Q: The target is large ribosomal subunit protein uL22c: MWLKKKKREVRALGRHISLSADKARRVINQIRGRSYEETLMILELMPYRACYPILKLVYSAAANASSNMGSDEANLLISKAEVNEGTSVKKFKPRARGRSYAIKRTTCHIIIVVKDTSLDEYEEIDFFKKPR

The starting antibody Fv, with heavy chain (HC) and light chain (LC) each numbered sequentially, is: VH: QVQLTESGPGLVAPSQSLSITCTVSGFSLTDQFIHWVRQPPGKGLEWLVVISERGYKLYNSALKSRLSISKDNSKSQVFLKMNSLQTDDTAMYYCARGRTLDYWGQGTTLTVSS VL: DIELTQSPATLSVTPGDSVSLSCRASQSVDDDLHWYQQKSHESPRLLIKYATTLESGIPSRFSGSGSGTDFTLSINSVETEDFGMYFCQQSDILNWTFGGGTKLEIK

Structure prediction before any mutation:
Amino acid sequence: MWLKKKKREVRALGRHISLSADKARRVINQIRGRSYEETLMILELMPYRACYPILKLVYSAAANASSNMGSDEANLLISKAEVNEGTSVKKFKPRARGRSYAIKRTTCHIIIVVKDTSLDEYEEIDFFKKPR
Amino acid sequence: QVQLTESGPGLVAPSQSLSITCTVSGFSLTDQFIHWVRQPPGKGLEWLVVISERGYKLYNSALKSRLSISKDNSKSQVFLKMNSLQTDDTAMYYCARGRTLDYWGQGTTLTVSS
Amino acid sequence: DIELTQSPATLSVTPGDSVSLSCRASQSVDDDLHWYQQKSHESPRLLIKYATTLESGIPSRFSGSGSGTDFTLSINSVETEDFGMYFCQQSDILNWTFGGGTKLEIK
Repeated sequence: MWLKKKKREVRALGRHISLSADKARRVINQIRGRSYEETLMILELMPYRACYPILKLVYSAAANASSNMGSDEANLLISKAEVNEGTSVKKFKPRARGRSYAIKRTTCHIIIVVKDTSLDEYEEIDFFKKPR
Repeated sequence: QVQLTESGPGLVAPSQSLSITCTVSGFSLTDQFIHWVRQPPGKGLEWLVVISERGYKLYNSALKSRLSISKDNSKSQVFLKMNSLQTDDTAMYYCARGRTLDYWGQGTTLTVSS
Repeated sequence: DIELTQSPATLSVTPGDSVSLSCRASQSVDDDLHWYQQKSHESPRLLIKYATTLESGIPSRFSGSGSGTDFTLSINSVETEDFGMYFCQQSDILNWTFGGGTKLEIK
């Protein structure tokens, strides 16, 4: 009898977040692998502007875990957290007689995956069902 | 008029447990983080633990196995328990509030000695 | 853990002098660095939060600067009540850590 771990994960994706990838990574690296409770503590202790988009994603992932899997927040952990650089948007401020120097708005994309650790169940794998 | 006041046993024998209380006034524990920080005599400060408005907790990872924090919002009290005390746990113990530790109690001294 | 190295360990000055106290982090803590004063037999007192923001009720002769790894607390025209210990503290990466302190003493 072979056992295989049931997958109990939910993800949330944030696209085009107005936060540099470097700032996002500093936060994300501290929450990866932590419980949902510890993650909320970290995000609430940090400066509001840097963490609010990430906090929203964590809330969304947890809400989906509750809705889709009936998960209890106490059993959730951040199983994956990834940041990708987004497109930098250039904006120009007016000057006398034309355009104007460039300013950059940086963006990133953030993936948060939560896992319910209380649902670490195993399924039996029946090797005898394979066709010959 | 924000105040934090620590109270504790003062003297405890090695291997025993510490229980100390932070009593707050001028604000609600449902609105603020509370930390415990200690300072051995003549030495610097060491952060121990924080408890959130909602009761979530983060511990200094080096001490996590010996520390427990809880609170009673209705009594305006935060409780710190530390097990397996040794002489190097001798220190002044402070509670402090907020994201930036903007208010501190006066501290309570713990001496761990036979 | 992030190590915060404060220098000098002791700074001897005359009231009226202007001084700068240094705090260096072993890796970047962005602007999540705070400064505290601790006088003899007293609890710490928050002076500067987030590297540069003066806490309410703190005299304007105190100021903070820096970001990343190098931070400075400045006192313009030291007064007699300013003598004591000064600590930096970072809140960027757990565990939260404090520097070893700089003693500001009368010359």

A: Every structure and outcome here is a model's prediction, not a laboratory measurement.

Q: The first trial pairs HC F33L with LC W96Y. HC F33 rests on target M41, E44 and L45, and LC W96 on L45. What happens?

A: The pair is computed to be strongly unfavorable, and the model cannot place the antibody reliably. Both swaps shrink side chains around target L45, which may leave it poorly covered.

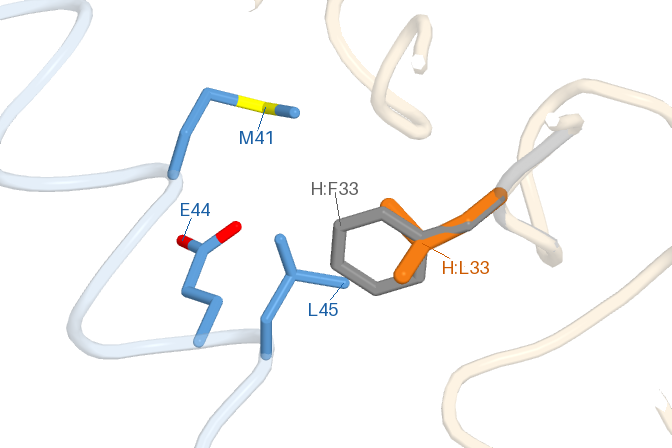
HC F33L beside target M41, E44 and L45, with the old side chain gray, the new one orange and target residues blue. Dashes in these pictures mark polar contacts in a single prediction; the discussion ignores those that don't recur across predictions.

Q: What about LC D30G with LC I93G? The aspartate forms a salt bridge with target R26, and the isoleucine lies against Q30.

A: This variant is predicted to bind far more weakly, with no dependable pose. Glycine removes both side chains and may make both loops floppier.

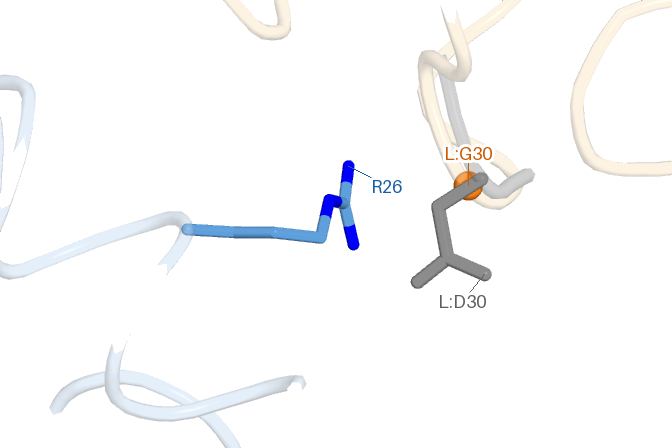
LC D30G near target R26.

Q: Next come HC F33S and HC R54N, replacing the ring over target M41, E44 and L45 and a salt bridge to E44.

A: The modelled interaction gets much weaker, and its geometry is uncertain. Nonpolar surface and a charge pair go together, so either loss could be responsible.

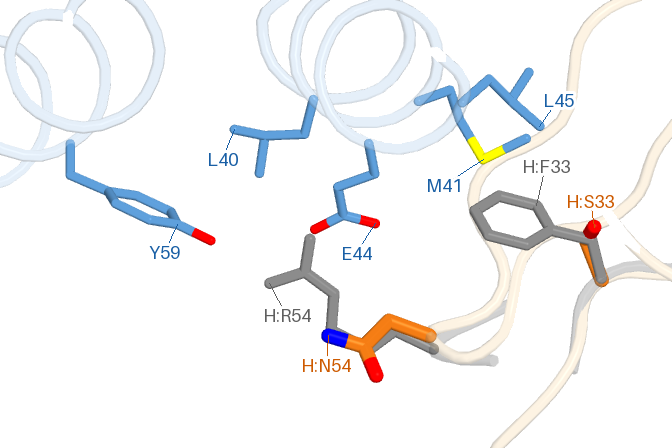
HC F33S and R54N near target M41, E44 and L45.

Q: HC S52 sits against target M41, while HC K57 grazes E38 and M41. How do HC S52F and K57R fare?

A: They are predicted to destabilize the complex severely, leaving no trustworthy pose. Arginine keeps lysine's charge, so crowding by the phenylalanine is the likelier explanation, though untested alone.

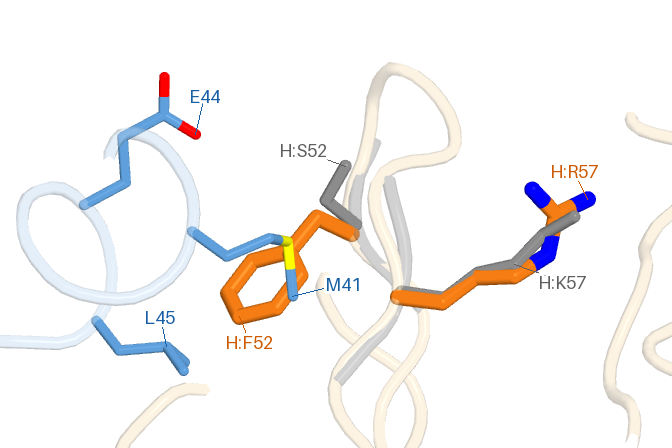
HC S52F and K57R near target M41, E44 and L45.

Q: And HC F33W with HC Y56H? The phenylalanine covers target M41, E44 and L45; the tyrosine covers E37, L40 and M41.

A: Much weaker binding is predicted, without a settled arrangement. Tryptophan may be too bulky, or histidine too short, for these spots around target M41.

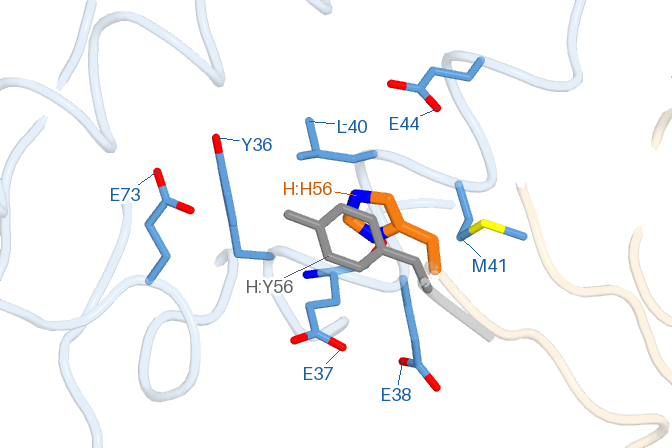
HC Y56H near target E37, L40 and M41.

Q: Take HC R99K and LC D92E. The arginine hydrogen-bonds to target E44's backbone and touches L45. The aspartate has a salt bridge to R26 and a backbone hydrogen bond to Q30.

A: The pair is computed to be favorable and enters the parent sequence. HC K99 keeps the E44 bond but loses the L45 contact, while LC E92 keeps both interactions. The charges are unchanged, and these contacts do not explain the gain.

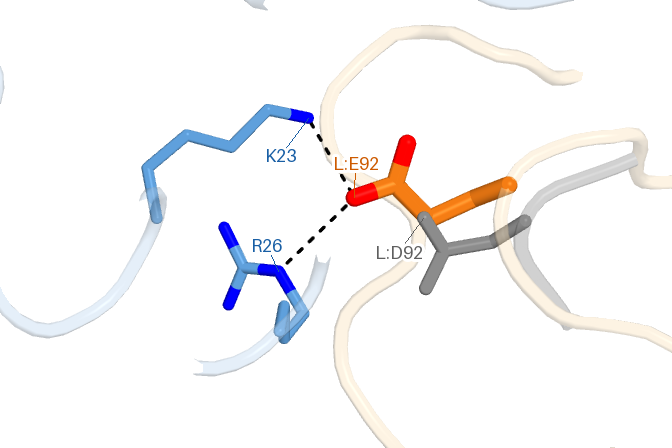
LC D92E near target K23 and R26.

Q: From there, what do LC L94Y and W96T do? The leucine touches target I42 and makes a backbone hydrogen bond to Q30; the tryptophan leans on L45.

A: The modelled interaction gets stronger, and both are kept. LC Y94 retains the leucine's contacts, adds a backbone hydrogen bond with target R34 and reaches L45, while LC T96 has no lasting contact. HC F33 also settles against target E44, and HC K57 gains a backbone hydrogen bond with E37. Plausibly, the tyrosine takes over L45 using room the tryptophan vacates.

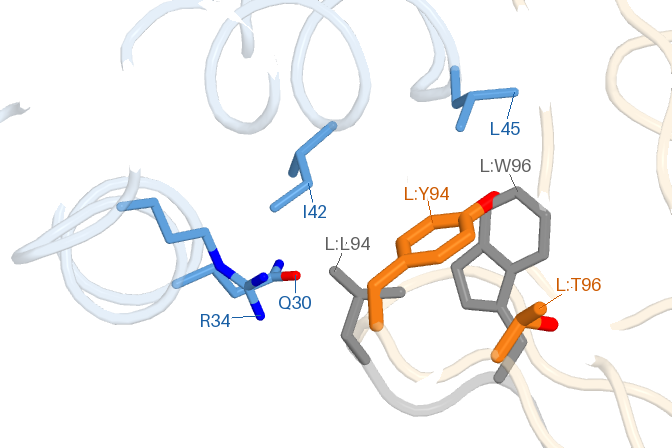
LC L94Y and W96T near target Q30, R34, I42 and L45.

Q: Now HC T100E with LC Y94T. The threonine has no steady target contact, whereas the tyrosine engages Q30, R34, I42 and L45.

A: These are computed to be highly unfavorable, and no reliable pose emerges. With LC T96 already small, losing the ring probably exposes target L45, although the added charge could also matter.

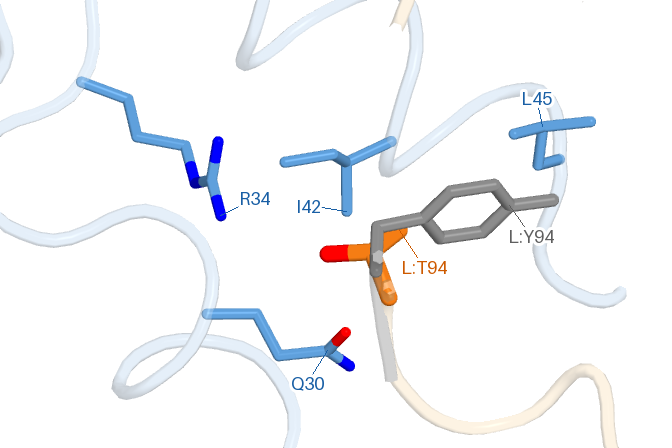
LC Y94T near target Q30, R34, I42 and L45.

Q: HC V50 contacts target M41, and HC L58 contacts E38, M41 and I42. What of HC V50F and L58D?

A: The variant is predicted to bind much more weakly, with its placement unresolved. Aspartate likely suits neither the nonpolar patch nor acidic target E38, and phenylalanine may crowd M41.

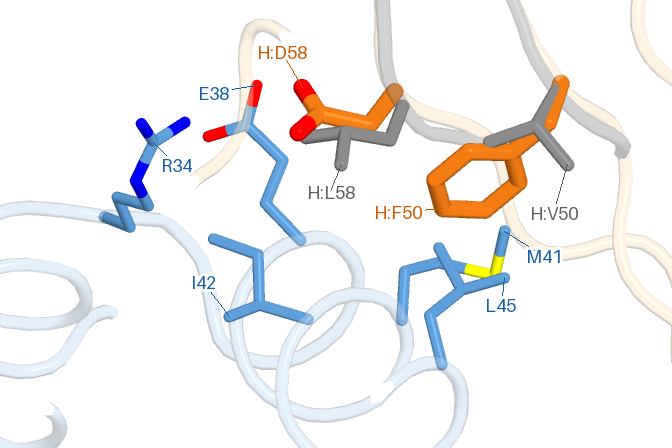
HC V50F and L58D near target E38, M41 and I42.

Q: How about HC F33R and LC I93A, changing the ring on target M41, E44 and L45 and the side chain on Q30?

A: Marked destabilization is predicted, with no convincing pose. Arginine could pair with target E44 but may cover M41 and L45 poorly. Every replacement of HC F33 so far fares badly, though always alongside another swap.

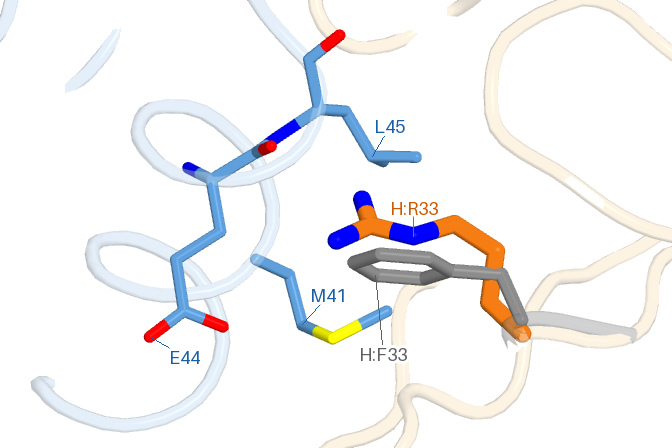
HC F33R near target M41, E44 and L45.

Q: HC H35 only brushes target L45, and LC I93 rests on Q30. What follows from HC H35S with LC I93L?

A: The modelled interaction gets far weaker, and the antibody's position is unclear. Serine may leave a cavity near target L45, or leucine's different branching may disturb the LC loop.

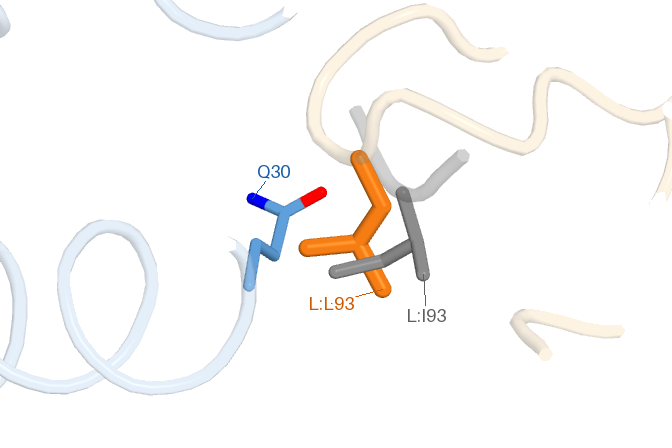
LC I93L near target Q30.

Q: Consider HC H35W with HC Y56R. The histidine grazes target L45; the tyrosine lies on E37, L40 and M41 and now hydrogen-bonds to E73.

A: Together they are predicted to stabilize the complex, and they join the parent sequence. HC W35 presses against target L45. HC R56 preserves the tyrosine's packing and forms a salt bridge with target E73, while HC F33 loses its E44 contact. Fuller nonpolar coverage and the charge pair may both help.

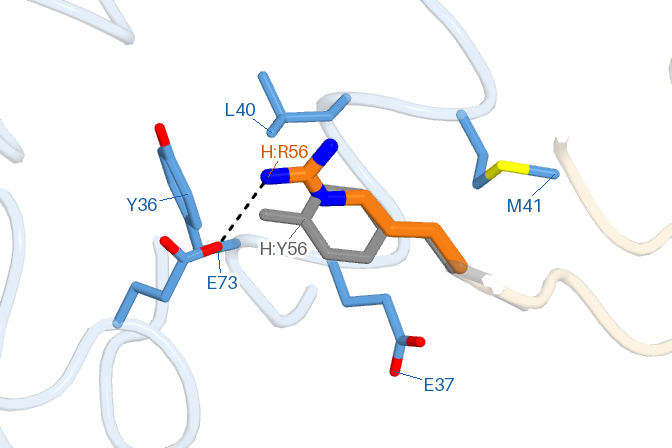
HC Y56R near target E37, L40, M41 and E73.

Q: Then HC L58N with LC I93L? The leucine meets target E38, M41 and I42, while the isoleucine now only skims Q30.

A: Binding is predicted to be far weaker, with no well-defined pose. A polar amide probably suits target M41 and I42 poorly, but LC I93L also appears in another unfavorable pair and could contribute.

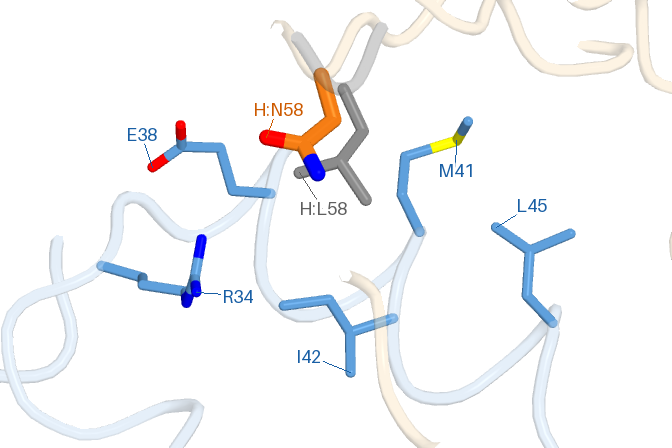
HC L58N near target E38, M41 and I42.

Q: What about LC D30Y and D32N? The first aspartate now makes only slight contact with target R26, and the second sits against P47.

A: This variant is predicted to bind more tightly and becomes the parent sequence. LC Y30 lies against target R26, and LC N32 lightly touches P47 and Y48. LC E92 gains packing and a hydrogen bond with target Y48, and HC F33 regains E44. An aromatic face may suit that arginine better than a loosely engaged charge.

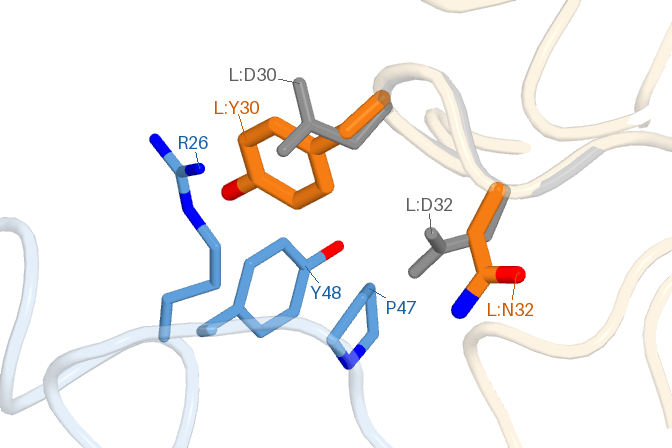
LC D30Y and D32N near target R26, P47 and Y48.

Q: Which design comes out best overall?

A: That one, carrying HC H35W, Y56R and R99K with LC D30Y, D32N, D92E, L94Y and W96T. It is predicted to bind far more tightly than the start, with a confidently modelled interface: VH: QVQLTESGPGLVAPSQSLSITCTVSGFSLTDQFIWWVRQPPGKGLEWLVVISERGRKLYNSALKSRLSISKDNSKSQVFLKMNSLQTDDTAMYYCARGKTLDYWGQGTTLTVSS VL: DIELTQSPATLSVTPGDSVSLSCRASQSVYDNLHWYQQKSHESPRLLIKYATTLESGIPSRFSGSGSGTDFTLSINSVETEDFGMYFCQQSEIYNTTFGGGTKLEIK

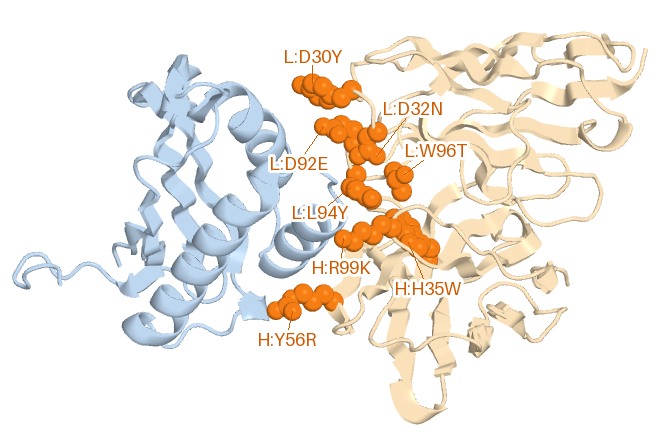
The final complex, with the target pale blue, the binder pale orange and changed side chains as orange spheres.

Q: What does this target want from a binder?

A: The predictions favor nonpolar coverage of its helical M41 and L45: aromatic rings at HC F33, HC W35 and LC Y94, compact HC V50 and S52, and hydrophobic HC L58. Around that patch, they favor positive HC R56 and K64 opposite target E73 and E38, and HC K99 bonding to E44's backbone. On the other flank, LC Y30 covers target R26, LC I93 meets Q30, LC Y50 meets P47 and LC E92 bonds to Y48.

They argue against replacing HC F33 or LC I93, adding bulk at HC V50 or S52, making HC L58 polar, or shrinking LC Y94 beside a small LC T96. Since every trial changes two residues, these preferences are inferred from pairs.